Researcher: The target is an ArsR family transcriptional regulator from Candidatus Lokiarchaeota: MAKLKKWNSIPVENEIISILVKNRGEMLTSDLLRQLSNKYQDFTRTDLDQALFKLEVRSFIFVVSIKKDVSKVEINPRGNFSHQIMAEIRKFTH

The starting binder is a nanobody, numbered sequentially along its chain: QVQLVESGGGLVQAEGSLRLSCLVSGDGFSRYSVGWYRQAPGKQREFVARILSFDRLIYADSVRGRFTISKDNSKKTLYLQMGSLQPEDTAVYYCRLFTRSDYWGQGTQVTVSS

Folding the sequences together gives this model.
């Protein structure tokens, strides 16, 4: 954590879900990119978009257009998450 | 609120074509992912096609090459062009707007006769 890691050796999709859960189930793509770029060496917007695509296809998230080049990423409370993650999701969904 | 209304279903001969439409009222059509599902009698609802964020398209393997999904944001309408139809495509077809609230249409019946 203190030293930057190459992101391609880490399942970044799981990291994105963790970040979303910690932020009440949603975050802007600009903020996600900033956090991941600060943590992982050579992490780019293209890498974020690919990870978000994989998550969206599996119905773990929704990607909502806010404005040009900025979207909101929302956790899908009906996604097939682990029991631990589902418990966290219930804390901020009604 | 958002309402989705499908149309364009009907009875068609095998190898025929149909075009389904889904009119979306309310906000969100252009901002959210949209797609089609279907449910045959006695089966679970299954995925057909979806327009993801950034207009990327995905299809179920069973329809790839025969069906084309598209949308018109100005008309708030989602389309499914179905070609080379087979009896196995017989189902009620539903459109879906992928949001936390998860909106579905009421469905339109497609029946393909042999």
């Amino acid at each position: 954590m203190a030293k930057l890691k190459k992101w391609n050796s880490i399942p970044v999709e799981n990291e994105i879900i963790s970040i979303l859960v910690k932020n009440r189930g949603e975050m802007l793509t600009s903020d996600l990119l900033r956090q991941l770029s600060n943590k992982y060496q050579d992490f780019t917007r293209t890498d974020l978009d690919q990870a978000l695509f994989k998550l969206e296809v599996r119905s773990f998230i929704f990607v909502v257009s806010i404005k040009k080049d900025v979207s909101k990423v929302e956790i899908n409370p009906r996604g097939n998450f682990s029991h631990q993650i589902m418990a966290e999701i219930r804390k901020f969904t009604h | 609120q958002v309402q989705l209304v499908e149309s364009g279903g009907g009875l068609v001969q095998a190898e025929g074509s149909l075009r389904l439409s889904c009119l979306v009222s309310g906000d969100g059509f252009s901002r959210y992912s949209v797609g089609w599902y279907r449910q045959a009698p006695g089966k679970q609802r299954e995925f057909v096609a979806r327009i993801l964020s950034f207009d990327r398209l995905i299809y179920a393997d069973s329809v790839r090459g025969r069906f084309t999904i598209s949308k018109d944001n100005s008309k708030k309408t989602l389309y499914l062009q179905m070609g080379s139809l087979q009896p196995e495509d017989t189902a009620v077809y539903y459109c879906r707007l992928f949001t936390r609230s998860d909106y579905w249409g009421q469905g339109t019946q497609v029946t393909v006769s042999s």

Where do they meet?

Modeller: The site spans a helical stretch of the target carrying D49, F53, E56 and V57, strands carrying F62 to S65 and E74, and a loop with R78. The binder's CDR2 faces the helix, CDR1 lies along target V64 and S65, and CDR3 reaches target F62 and R78. Every structure and outcome here is a computed prediction, not an assay result.

Researcher: The first step is R31L/S53Y/F98W. Does it improve predicted binding?

Modeller: No, the variant is predicted to bind far worse. In the starting design, binder R31 makes a backbone hydrogen bond with target S65, binder S53 hydrogen-bonds to target E56, and binder F98 rests against target F62. The variant has no reliable pose. The larger rings may crowd the interface, but no edit can be singled out.

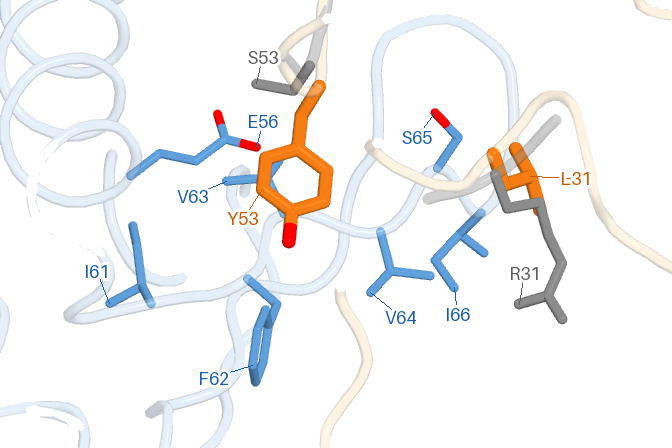
S53Y and R31L, overlaid on the earlier pose near target E56, V63 and S65, with old side chains gray, new ones orange and target residues blue. The close-ups each come from a single predicted structure, whose polar contacts are dashed; a bond that most other predictions lack is treated as absent in the text.

Researcher: Is R56F/R100Q tolerated without loss of predicted affinity?

Modeller: No, much of the predicted affinity is lost. Binder R56 in CDR2 lies against target F53, while binder R100 in CDR3 contacts target F62 and E74 and hydrogen-bonds to G25 and R78. With both arginines replaced, the binder cannot be placed with confidence.

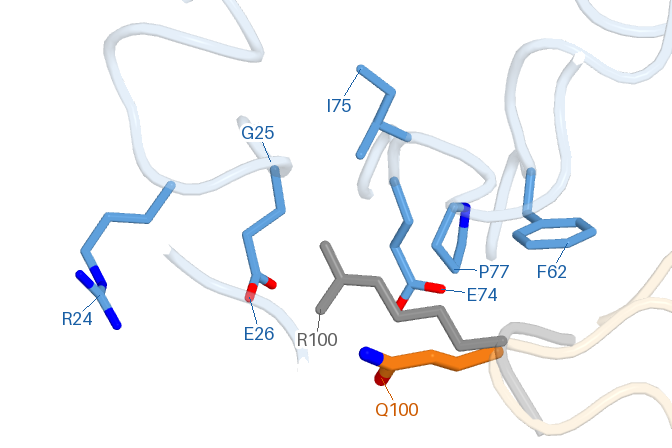
R100Q, overlaid on the earlier pose near target G25, F62 and E74.

Researcher: Is modelled binding enhanced by S53V/S101G?

Modeller: No, it is predicted to be greatly diminished, with no dependable pose. Valine lacks the hydroxyl that binder S53 can offer target E56. Binder S101 only grazes target R78, though glycine could loosen CDR3, so either edit may contribute.

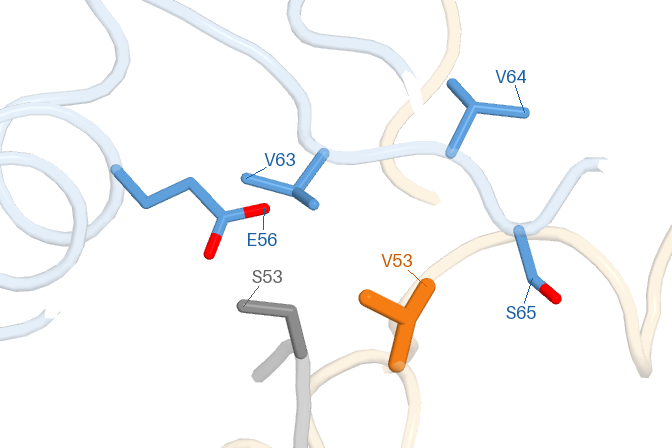
S53V beside target E56 and V63.

Researcher: Does R50S/F98I/S101D give better predicted binding?

Modeller: Yes, predicted binding goes up. Binder R50 gives up its salt bridge and hydrogen bond to target E56, and binder S33 now hydrogen-bonds to that glutamate, perhaps because the shorter S50 leaves room. Binder I98 keeps the contact with target F62, D101 has no lasting partner, and R100 loses its backbone bond to target R78. The edits cannot be credited separately, and all three enter the working design.

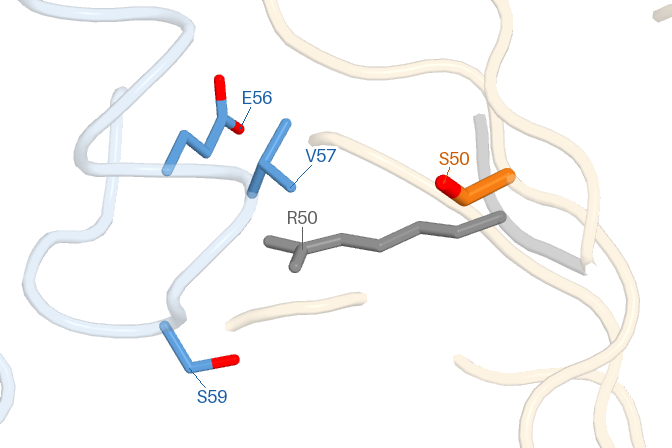
R50S near target E56 and V57.

Researcher: Is R31K/S53H tolerated in the predictions?

Modeller: No, predicted affinity is lost. Binder K31 keeps the backbone bond to target S65 but not arginine's close fit against V64 and S65. The pose shifts, and binder H53 lies against target V63 and S71 without serine's hydrogen bonds to E56, a plausible cost.

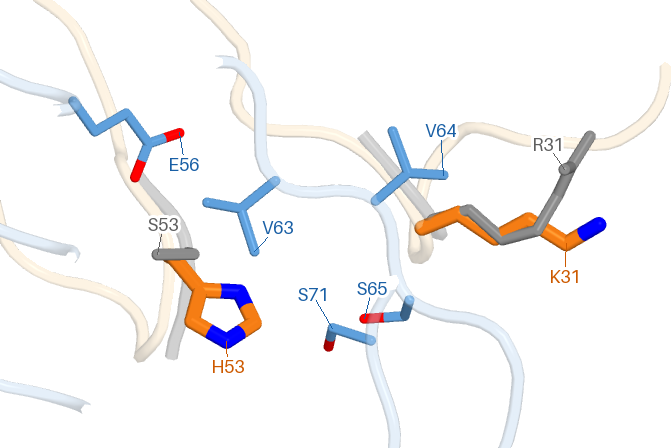
S53H and R31K near target E56, V63, S65 and S71.

Researcher: Does L52F/D102G enhance modelled binding?

Modeller: No, modelled binding is diminished. Binder L52 nestles among target F53, E56 and V57. In a different pose, the larger phenylalanine leaves target V57 and reaches target D49, L52 and V63. Meanwhile binder G102 loses the salt bridge that aspartate makes with target R78. Either change could be responsible.

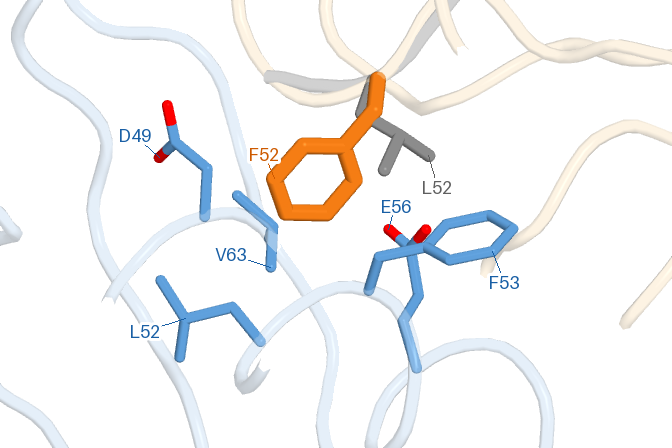
L52F among target D49, F53, E56 and V63, with the old binder overlaid on the variant's pose.

Researcher: Is Y32F/S53G/F54L expected to bind better?

Modeller: No, it is expected to bind worse. Binder F32 still meets target V64, but G53 loses the hydrogen bonds to target E56, and L54 leaves target D49 to brush S65, K67 and K68. As the pose shifts, binder L52 trades target E56 and V57 for D49. New contacts from binder F47 and S50 to target F53 apparently do not compensate.

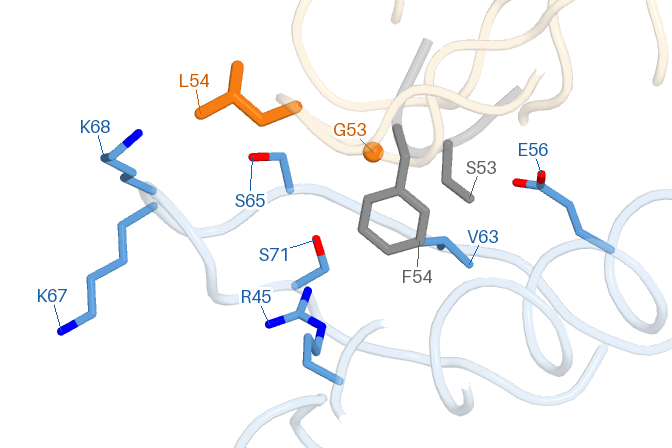
S53G and F54L near target E56, V63, S65 and K67.

Researcher: Is F29L tolerated without loss of predicted affinity?

Modeller: Yes, and predicted affinity even improves, so F29L joins the working design. Neither residue at this CDR1 position holds a stable contact with the target, and binder R31 actually loses some packing against target S65. The contacts don't explain the gain, though an effect on loop shape is possible.

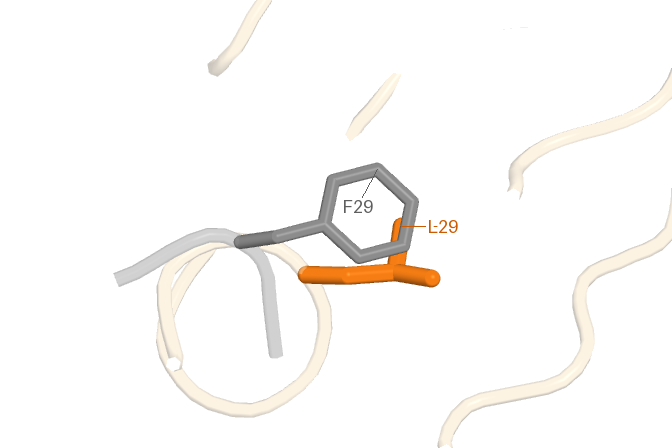
F29L, with no target residue near enough to draw.

Researcher: Is modelled binding enhanced by L52Y/T99V/R100F?

Modeller: No, modelled binding is diminished. Binder Y52 keeps leucine's partners, target F53, E56 and V57, and V99 skims target F62 as threonine does. Binder F100 stays on target F62, trades E74 for P77 and R78, and gains a backbone bond to R78. Losing a positive charge near target E74 may matter, but the contacts give no clear cause.

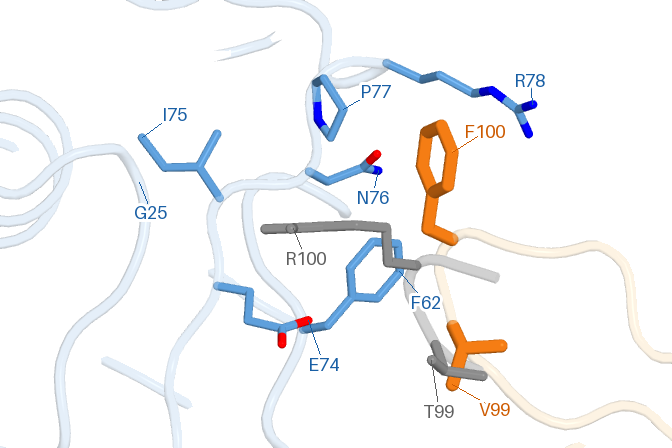
R100F and T99V near target F62, E74, P77 and R78.

Researcher: Does R31N alone improve predicted binding?

Modeller: No, it is predicted to bind worse. The backbone bond to target S65 survives, as it needs no particular side chain. Elsewhere, binder F54 loses touch with target L52, so the cost may be indirect.

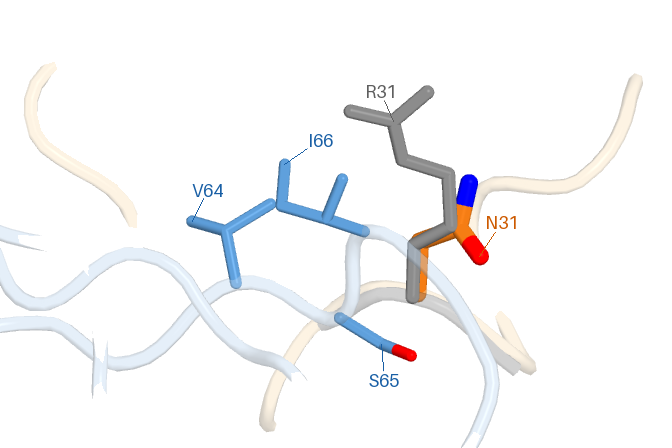
R31N beside target V64, S65 and I66.

Researcher: Is S53H tolerated on its own in the predictions?

Modeller: No, predicted affinity is lost. This time histidine keeps the hydrogen bonds to target E56 and the contact with V63, and also reaches target L52 and F53. However, binder F54 comes off target L52, and binder I58 off target V57. The ring may displace its CDR2 neighbours, which suggests that small size matters here alongside hydrogen bonding.

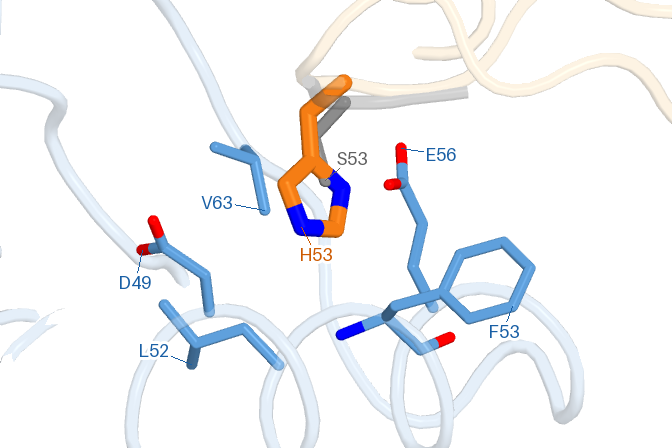
S53H among target L52, F53, E56 and V63.

Researcher: Does T99Y enhance modelled binding?

Modeller: No, modelled binding is essentially unaltered. Binder T99 only brushes target F62, whereas tyrosine lies against target F62, V64 and E74 and hydrogen-bonds to E74. There is room for a ring, but the added contacts bring no clear benefit, and the working design keeps threonine.

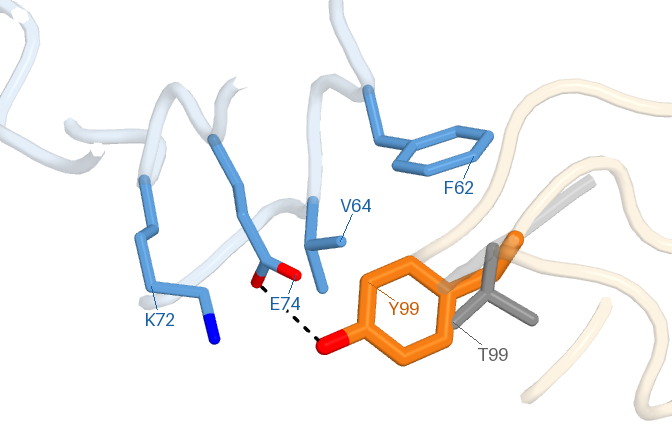
T99Y near target F62, V64 and E74.

Researcher: Is S53N/R56M expected to bind better?

Modeller: No, it is expected to bind far worse, and no trustworthy pose emerges. Asparagine can hydrogen-bond but is bulkier than binder S53, which sits against target E56 and V63. Methionine keeps much of binder R56's reach toward target F53 but drops its charge. Their effects cannot be separated.

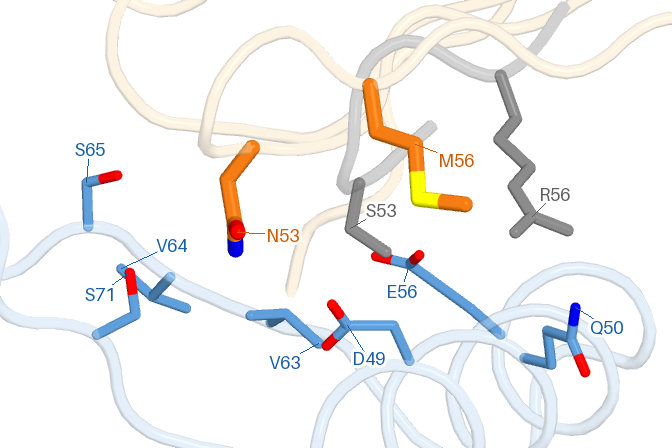
S53N and R56M near target D49, Q50, E56 and V63.

Researcher: Is F54K/I58V tolerated without loss of predicted affinity?

Modeller: Yes, and predicted affinity rises. Binder F54 lies against target D49 and L52, while lysine stays against D49 and forms a salt bridge with it, despite the like charge of target R45 nearby. Binder V58 keeps target F53 but lets go of V57. The charge pairing is a plausible reason, though it is not isolated. Both edits enter the working design.

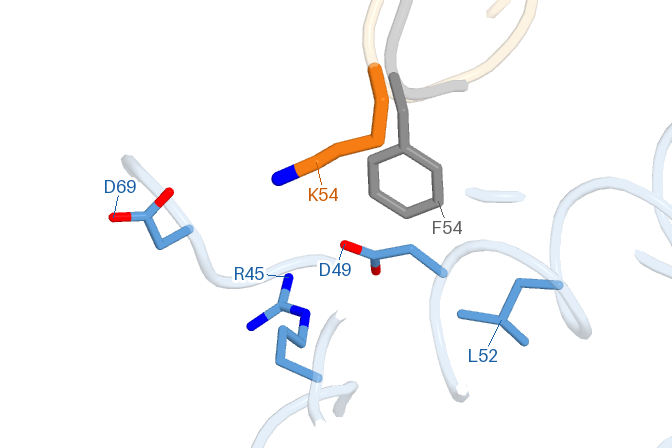
F54K near target R45, D49 and L52.

Researcher: Is modelled binding enhanced by L52N?

Modeller: No, modelled binding is greatly diminished, and the pose becomes uncertain. Binder L52 covers target F53, E56 and V57. Asparagine is similar in size but polar, so it probably suits this largely nonpolar patch poorly.

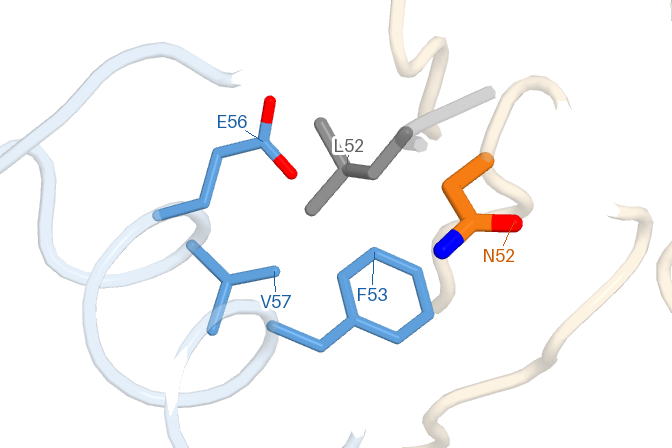
L52N beside target F53, E56 and V57.

Researcher: Does S30Y/Y32N/R100V give better predicted binding?

Modeller: No, it is predicted to bind worse. Binder Y30 only grazes target S65, as serine does, and binder V100 keeps target F62 while adding E74. Binder N32 scarcely reaches target V64, which tyrosine's ring covers. That is the clearest lost contact, though the other edits may share the cost.

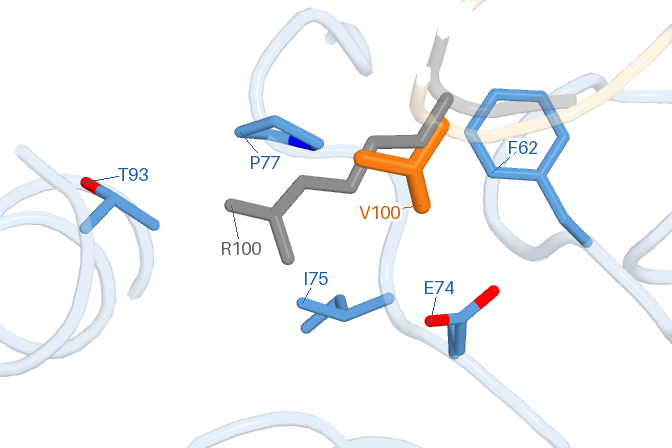
R100V near target F62, E74 and P77.

Researcher: Is L52N/R56L/I98V tolerated in the predictions?

Modeller: No, predicted affinity is lost, though less than with L52N alone. Binder N52 retains only target F53. Binder L56 lies against target D49, Q50 and F53, but lacks arginine's hydrogen bond to the D49 backbone. Binder V98 touches target E56 as well as F62. Binder S53 loses its hold on target E56 and V63, probably more than fresh contacts from binder S50 and V58 can offset.

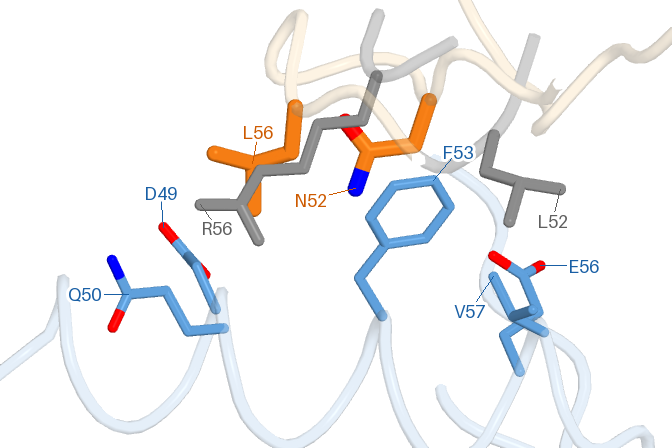
R56L and L52N near target D49, F53, E56 and V57.

Researcher: Does S33D/R56L enhance modelled binding?

Modeller: No, modelled binding is greatly diminished. Binder S33 hydrogen-bonds to target E56, which an aspartate would be expected to repel. The binder takes another pose, with D33 pairing with target K72 near the like-charged E26. Binder L56 has no persistent contact, so arginine's hold on target D49 and F53 is gone too.

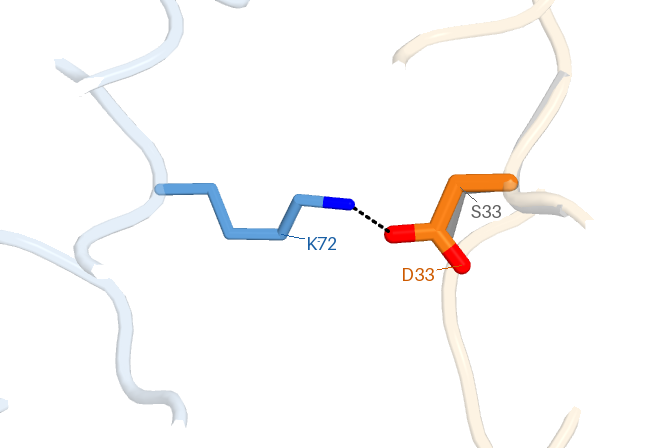
S33D near target K72, with the old binder overlaid on the variant's pose.

Researcher: Is K54Y/D102Y expected to bind better?

Modeller: No, it is expected to bind worse. Binder Y54 hydrogen-bonds to target R45 but gives up the salt bridge to D49. Binder Y102 leans on target R78 in place of another salt bridge. Neutral rings seem a poor exchange for these charge pairs, though neither edit is isolated.

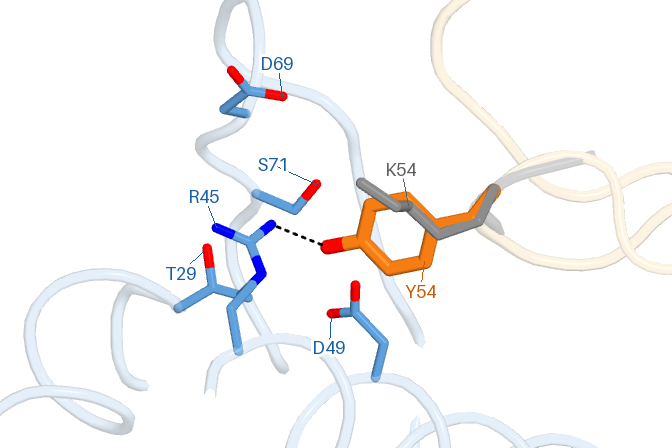
K54Y near target R45, D49 and D69.

Researcher: Which design is best overall?

Modeller: The one carrying F29L/R50S/F54K/I58V/F98I/S101D, which has a confidently modelled interface and is predicted to bind far better than the start: QVQLVESGGGLVQAEGSLRLSCLVSGDGLSRYSVGWYRQAPGKQREFVASILSKDRLVYADSVRGRFTISKDNSKKTLYLQMGSLQPEDTAVYYCRLITRDDYWGQGTQVTVSS

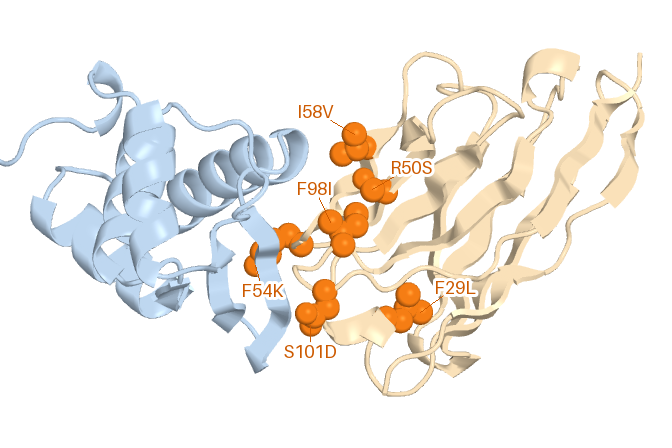
The whole final complex, with the target pale blue, the binder pale orange and side chains that differ from the start as orange spheres.

Researcher: What does this target want from a binder?

Modeller: The predictions favor a close fit of CDR2 against the target helix. That means leucine at binder position 52 over target F53 and V57, and small hydrogen-bonding serines at binder positions 33 and 53 for target E56. Single edits support L52 and S53 most directly.

Around that core, they favor opposite charges, with binder K54 and R56 near target D49 and binder D102 at target R78. Binder Y32 covers target V64, and I98 and R100 cover target F62, although this evidence comes from combined edits. Binder R31 pairs with the target S65 backbone and fares better than asparagine, while leucine is preferred to phenylalanine at binder position 29 without any steady contact.

The predictions argue against a polar side chain at binder position 52, bulk or a missing hydroxyl at 53, an acid facing target E56, and giving up the salt bridges to target D49 and R78. Extra contacts alone, as with T99Y, need not improve predicted binding.